Interviewer: The target is a bacterial protein with a tyrosine-specific phosphatase domain.

Its sequence: MQEAPRRPQPAPHDPRWAVPLERPGLPNLHKVSDDLYRGAQPTGRGFRELEDMGIRTVVNLRSFHSDRDEMAGTGLGYEHIAMKAWHPEDEDVVRFLRIVTDPERTPVFVHCEHGADRSGVMSAAYRMAVQGWTAEEAVEEMVEGGYGFHGVWRGRLGGYLEELDFDEIKRRAGLSAPGEEG

The starting minibinder: SDNYKNLPEKDRKDLVKIMKAKVEVLKAQGDKKKLKLAQEGLEKLKNPELEFDVNIVFEKVFG

Here is the predicted structure of the unmutated complex.
Amino acid sequence: MQEAPRRPQPAPHDPRWAVPLERPGLPNLHKVSDDLYRGAQPTGRGFRELEDMGIRTVVNLRSFHSDRDEMAGTGLGYEHIAMKAWHPEDEDVVRFLRIVTDPERTPVFVHCEHGADRSGVMSAAYRMAVQGWTAEEAVEEMVEGGYGFHGVWRGRLGGYLEELDFDEIKRRAGLSAPGEEG
Amino acid sequence: SDNYKNLPEKDRKDLVKIMKAKVEVLKAQGDKKKLKLAQEGLEKLKNPELEFDVNIVFEKVFG
Repeated sequence: MQEAPRRPQPAPHDPRWAVPLERPGLPNLHKVSDDLYRGAQPTGRGFRELEDMGIRTVVNLRSFHSDRDEMAGTGLGYEHIAMKAWHPEDEDVVRFLRIVTDPERTPVFVHCEHGADRSGVMSAAYRMAVQGWTAEEAVEEMVEGGYGFHGVWRGRLGGYLEELDFDEIKRRAGLSAPGEEG
Repeated sequence: SDNYKNLPEKDRKDLVKIMKAKVEVLKAQGDKKKLKLAQEGLEKLKNPELEFDVNIVFEKVFG
């Protein structure tokens, strides 16, 4: 019989951080916004649950796993962005942002294996490009939000987000930079 | 490409440090399957002359 660990209370967090949801077959599921959900690898039951929730598009970030067999029989859209866990690339971020801002493809569910590292980078990019968060705010959510982020990645993945030219990323994704339009 | 031999030395050293840290976490957690994969990955990372796909190694260990 395993004892549930008792966790110290974290410091106060931003109430805008992604909110946990519990649904069958959807481990580590969180709502980022009305248009974006994040999580770990769904089971086959989980893909049916995503459809029942009104999700329109699944974005799979895993390099060596396809969801197609497990999604069979659903009407879900599917985008496979084989993302390098150790080295995010601008073109993957641009592609993700195009999907998550397309009203015909939203709401989106984005996942990797555990829903923590690669899903965290994409969720942080969404916070920055779509919702105007600073890199510090987005990285803090990614690392401290309780999604299982591996601390050893903070330097590489946080650094990527902090060094990213988001005006250029937003332009490539078809989004306006803040304050660009009258 | 993701061929380890072609990565800058700075990146190779960083990846070694990351995998070493993961090995220690996995020892503490008692995850024998992932620990074996991480130890095998670490041995590959310590040899800068090896040709292998970095992404495969890290995907197997970190997910």

What is the site like?

Designer: The target offers aromatic loop residues (Phe64, Trp86, His114, His150) and a helical patch of Val152, Trp153 and Arg156. The structures and outcomes here are predictions, with no binding measurements behind them.

Interviewer: Take the binder with valine in place of Ile56 and leucine in place of Phe62.

Designer: Ile56 rests on the target's Phe64; Phe62 lies against its His150, Val152 and Trp153. The mutant ranks far lower, with no reliable placement. Both side chains shrink, probably costing nonpolar contact.

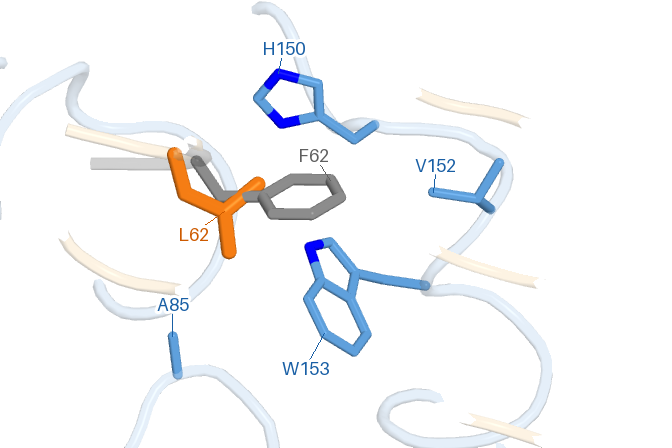
Leucine in place of Phe62, overlaid on the baseline pose, with old side chain gray, new orange, and target His150, Val152 and Trp153 blue. Here and below, any dashes link polar atoms that lie close in one sampled model; some don't hold up in repeat predictions, and the text doesn't count them.

Interviewer: Tyrosine in place of Leu7, leucine in place of Phe58?

Designer: The originals touch the target's Trp86 and Trp153, respectively. This ranks lower. Leu58 reaches both tryptophans, but Tyr7 only grazes Trp86, and the binder's Glu59 nears the target's Glu113, possibly causing repulsion.

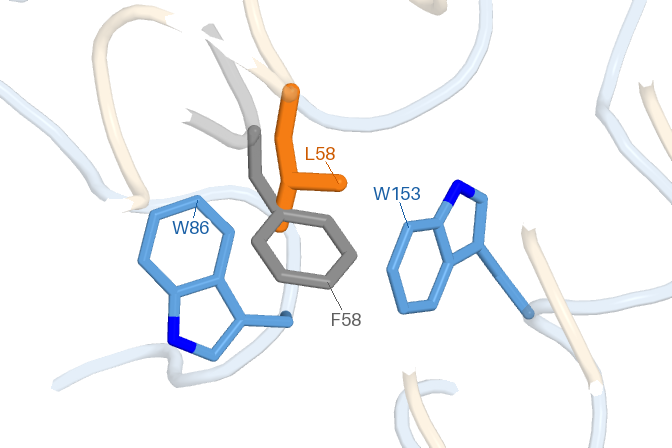
Leucine in place of Phe58, with target Trp86 and Trp153.

Interviewer: Tyrosine in place of both Asp11 and Phe62?

Designer: Asp11 forms a salt bridge with the target's Arg156; Phe62 covers its Val152 patch. The result ranks far lower, its pose uncertain. The lost charge or the ring's added hydroxyl could be responsible.

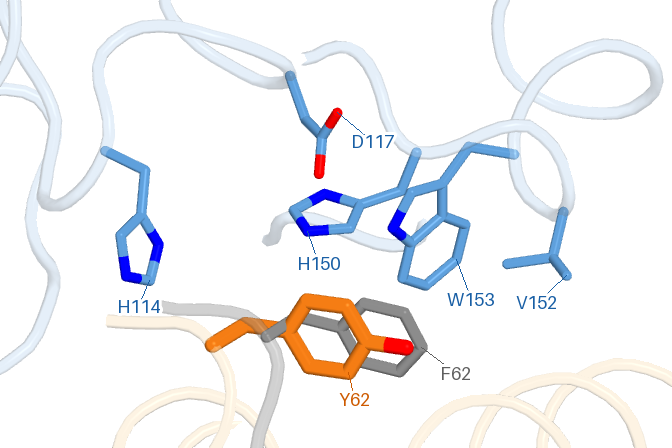
Tyrosine in place of Phe62, near target His150, Val152 and Trp153.

Interviewer: Valine in place of Phe58, isoleucine in place of Glu59?

Designer: Phe58 meets the target's Trp153; Glu59 contacts its Ser63 and Phe64 and pairs with its Arg118. Ranking higher, this becomes the baseline. Val58 touches the target's Trp86 and Trp153, Ile59 its Phe64 and Ala85, and the binder's Asn55 gains a hydrogen bond to Ala85's backbone. A closer nonpolar fit apparently outweighs the salt bridge.

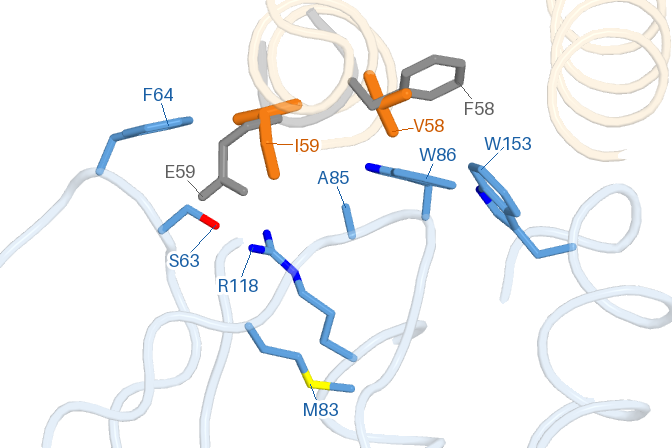
Valine in place of Phe58 and isoleucine in place of Glu59, with target Phe64, Ala85, Trp86, Arg118 and Trp153.

Interviewer: Asparagine in place of Asp2, glutamine in place of Gly63?

Designer: Asp2 pairs with the target's Lys84, and Gly63's backbone hydrogen-bonds to its Arg118. The mutant ranks higher, so both edits stay. Asn2 hydrogen-bonds to the target's Trp86, while Gln63 lies against its Glu113 and His114, bonding to the latter through the backbone. Either could help.

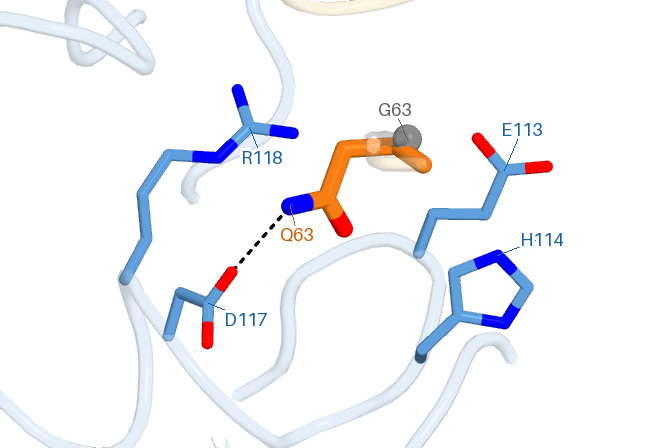
Glutamine in place of Gly63, with target Glu113, His114 and Arg118.

Interviewer: Glutamine in place of Asp11, arginine in place of Ala21?

Designer: Asp11 contacts the target's Trp86 and Arg156, Ala21 its Val152. This ranks far lower and has no dependable pose. Removing an acid and adding a bulky base plausibly suits the Arg156 region poorly.

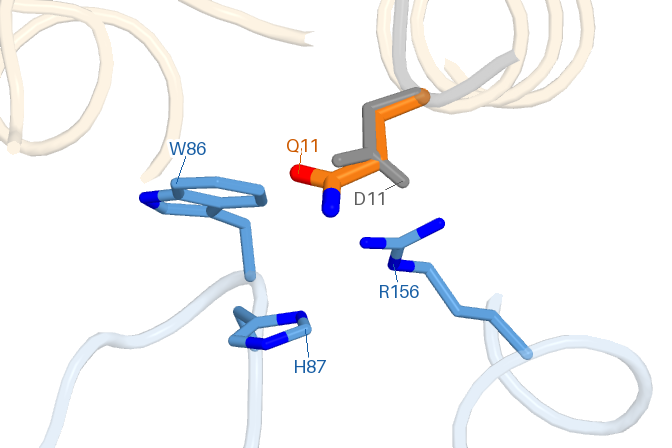
Glutamine in place of Asp11, overlaid on the baseline pose, with target Trp86 and Arg156.

Interviewer: Tryptophan in place of Ala21, threonine in place of Phe62?

Designer: Both originals touch the target's Val152, and Phe62 also its His150 and Trp153. Far lower in rank, the mutant lacks a convincing placement. Tryptophan may crowd the patch while threonine leaves it uncovered.

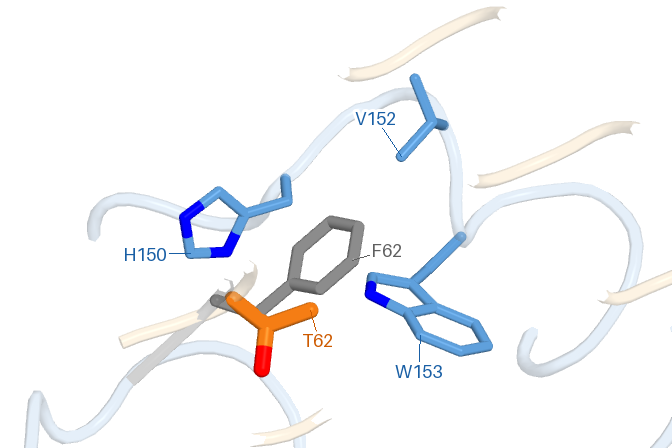
Threonine in place of Phe62, overlaid on the baseline pose, with target His150, Val152 and Trp153.

Interviewer: Leucine in place of Ser1, with tryptophan in place of Ala21?

Designer: Ser1 only brushes the target's Lys84 and Trp86; Ala21 sits against its Val152. This ranks far lower, without a trustworthy pose. Since Ser1 is peripheral, tryptophan's bulk is the likelier cause.

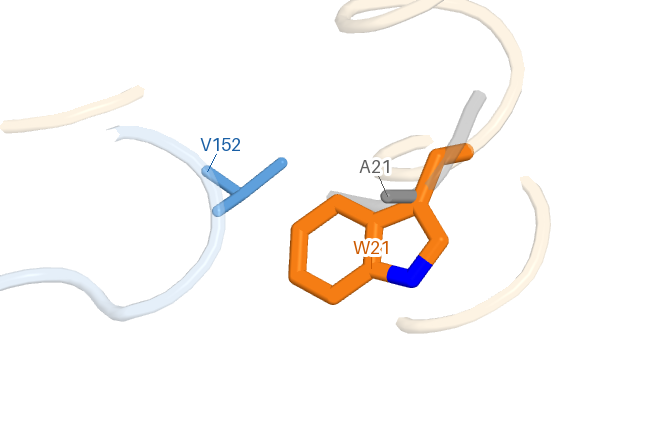
Tryptophan in place of Ala21, beside target Val152.

Interviewer: Proline in place of Asp14, serine in place of Ala21?

Designer: Asp14 pairs with the target's Arg156, near Ala21's contact with its Val152. The mutant ranks far lower, and its placement is unresolved. Proline removes the charge and may disrupt the first helix; serine's share is unknown.

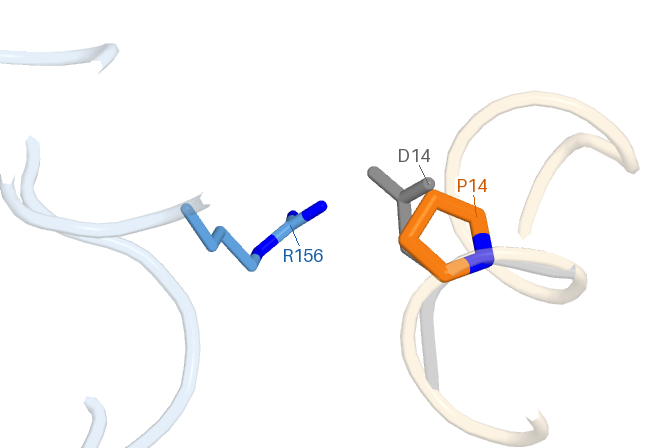
Proline in place of Asp14, overlaid on the baseline pose, with target Arg156.

Interviewer: Alanine in place of Ile18, histidine in place of Ile59?

Designer: Ile18 spans the target's Val152, Trp153 and Arg156; Ile59 meets its Phe64 and Ala85. It ranks far lower, with no clear pose. Alanine probably leaves a gap, and polar histidine may fit badly.

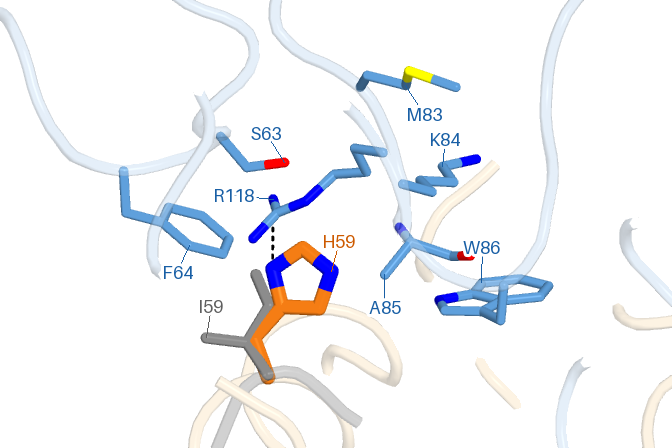
Histidine in place of Ile59, near target Phe64 and Ala85.

Interviewer: Tyrosine in place of Lys22, glycine in place of Gln63?

Designer: Lys22 hardly reaches the target's His150 and Val152; Gln63 contacts its Glu113 and His114. This ranks far higher and is the new baseline. Tyr22 settles against His150 and Val152, and Gly63 regains its backbone bond to the target's Arg118. The ring's broad surface plausibly helps, though the edits aren't separated.

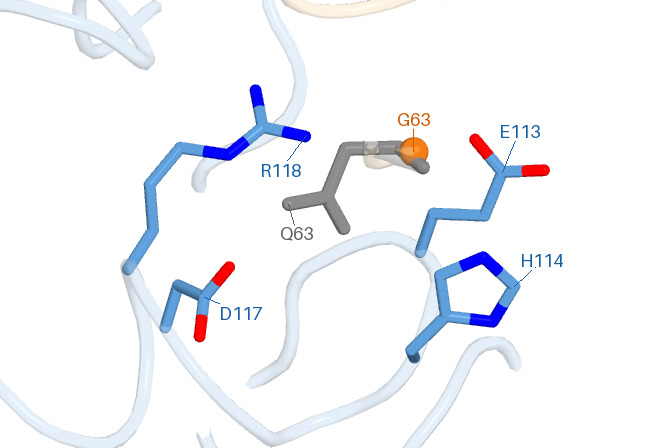
Glycine in place of Gln63, with target Glu113, His114 and Arg118.

Interviewer: Tryptophan in place of Leu7, serine in place of Phe62?

Designer: Leu7 rests on the target's Trp86, Phe62 on its His150, Val152 and Trp153. The mutant ranks far lower. The pose changes: Trp7 still meets Trp86, while Ser62 keeps His150 and hydrogen-bonds to the target's backbone at Gly151 and Val152. Those bonds seemingly cannot replace the ring.

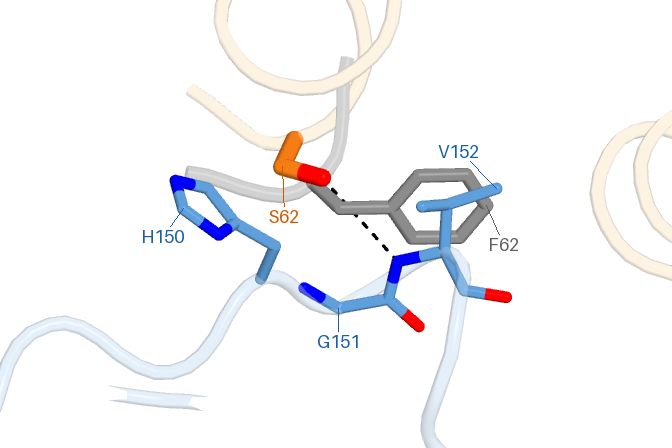
Serine in place of Phe62, the old binder overlaid on the new pose, with target His150, Gly151 and Val152.

Interviewer: Glutamate in place of Val25, phenylalanine in place of Asn55?

Designer: Val25 skims the target's Val152; Asn55 hydrogen-bonds to its Ser63 and Ala85 and touches its Trp86. This ranks far lower. Glu25 stays marginal. Phe55 contacts the target's Ser63, Phe64 and Trp86 without those bonds, and the binder's Asn2 and Leu7 lose their hold on Trp86, suggesting the ring displaces that loop.

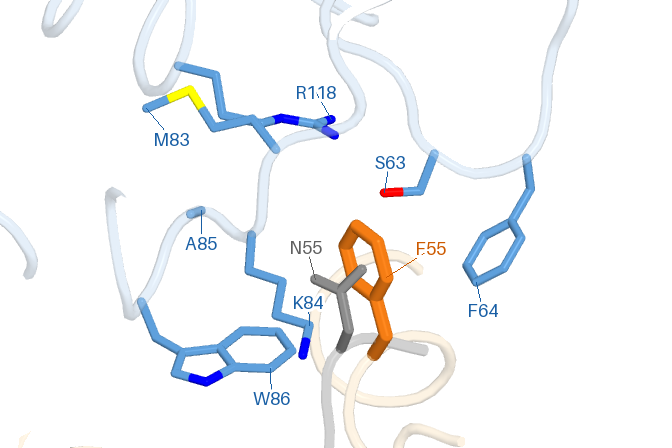
Phenylalanine in place of Asn55, with target Ser63, Phe64, Ala85 and Trp86.

Interviewer: Asparagine in place of Ile18, valine in place of Ile59?

Designer: Ile18 covers the target's Val152, Trp153 and Arg156, Ile59 its Phe64 and Ala85. The pair ranks far lower. Asn18 loses Arg156 and Val59 loses Ala85, so both positions probably benefit from isoleucine's nonpolar reach.

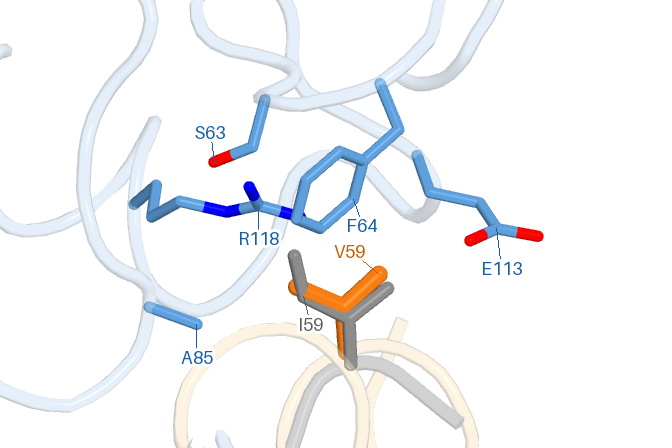
Valine in place of Ile59, with target Phe64 and Ala85.

Interviewer: Valine in place of Leu7, glycine in place of Ala21?

Designer: The originals touch the target's Trp86 and Val152, respectively. The mutant ranks about level, and the baseline stays. Val7 keeps its contact while Gly21's fades, suggesting both positions tolerate trimming.

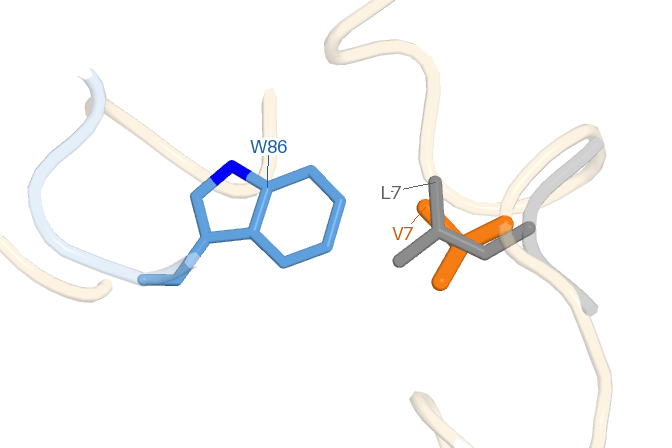
Valine in place of Leu7, beside target Trp86.

Interviewer: Where does that leave the design?

Designer: The best carries Asn2, Tyr22, Val58 and Ile59. It ranks far higher than the start, with a confidently predicted interface.

Its sequence: SNNYKNLPEKDRKDLVKIMKAYVEVLKAQGDKKKLKLAQEGLEKLKNPELEFDVNIVVIKVFG

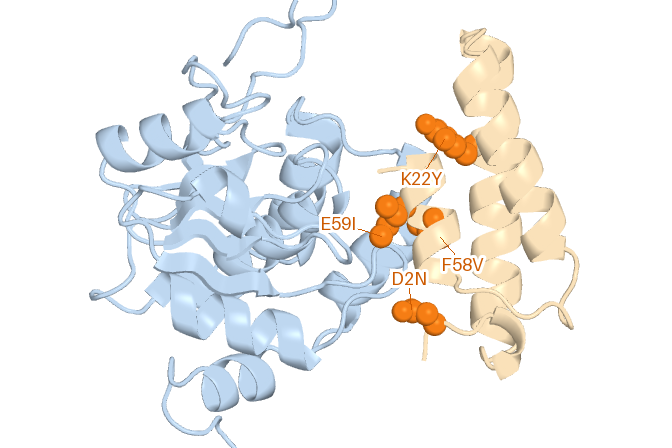
The final complex, target pale blue and binder pale orange, with side chains differing from the start as orange spheres.

Interviewer: What does this target want?

Designer: Every edit comes paired, so individual preferences are inferences. The predictions favor a nonpolar center: the binder's Ile18, Tyr22 and Phe62 around the target's Val152, its Val58 between the target's Trp86 and Trp153, and its Ile59 against the target's Phe64 and Ala85. Around that, they favor the binder's Asp11 and Asp14 facing the target's Arg156, its Asn55 hydrogen-bonding to the target's Ser63 and Ala85, and its Gly63 backbone meeting the target's Arg118. On the binder, they argue against replacing Phe62, shortening either of those isoleucines, adding bulk at positions 21 or 55, and putting proline within the first helix.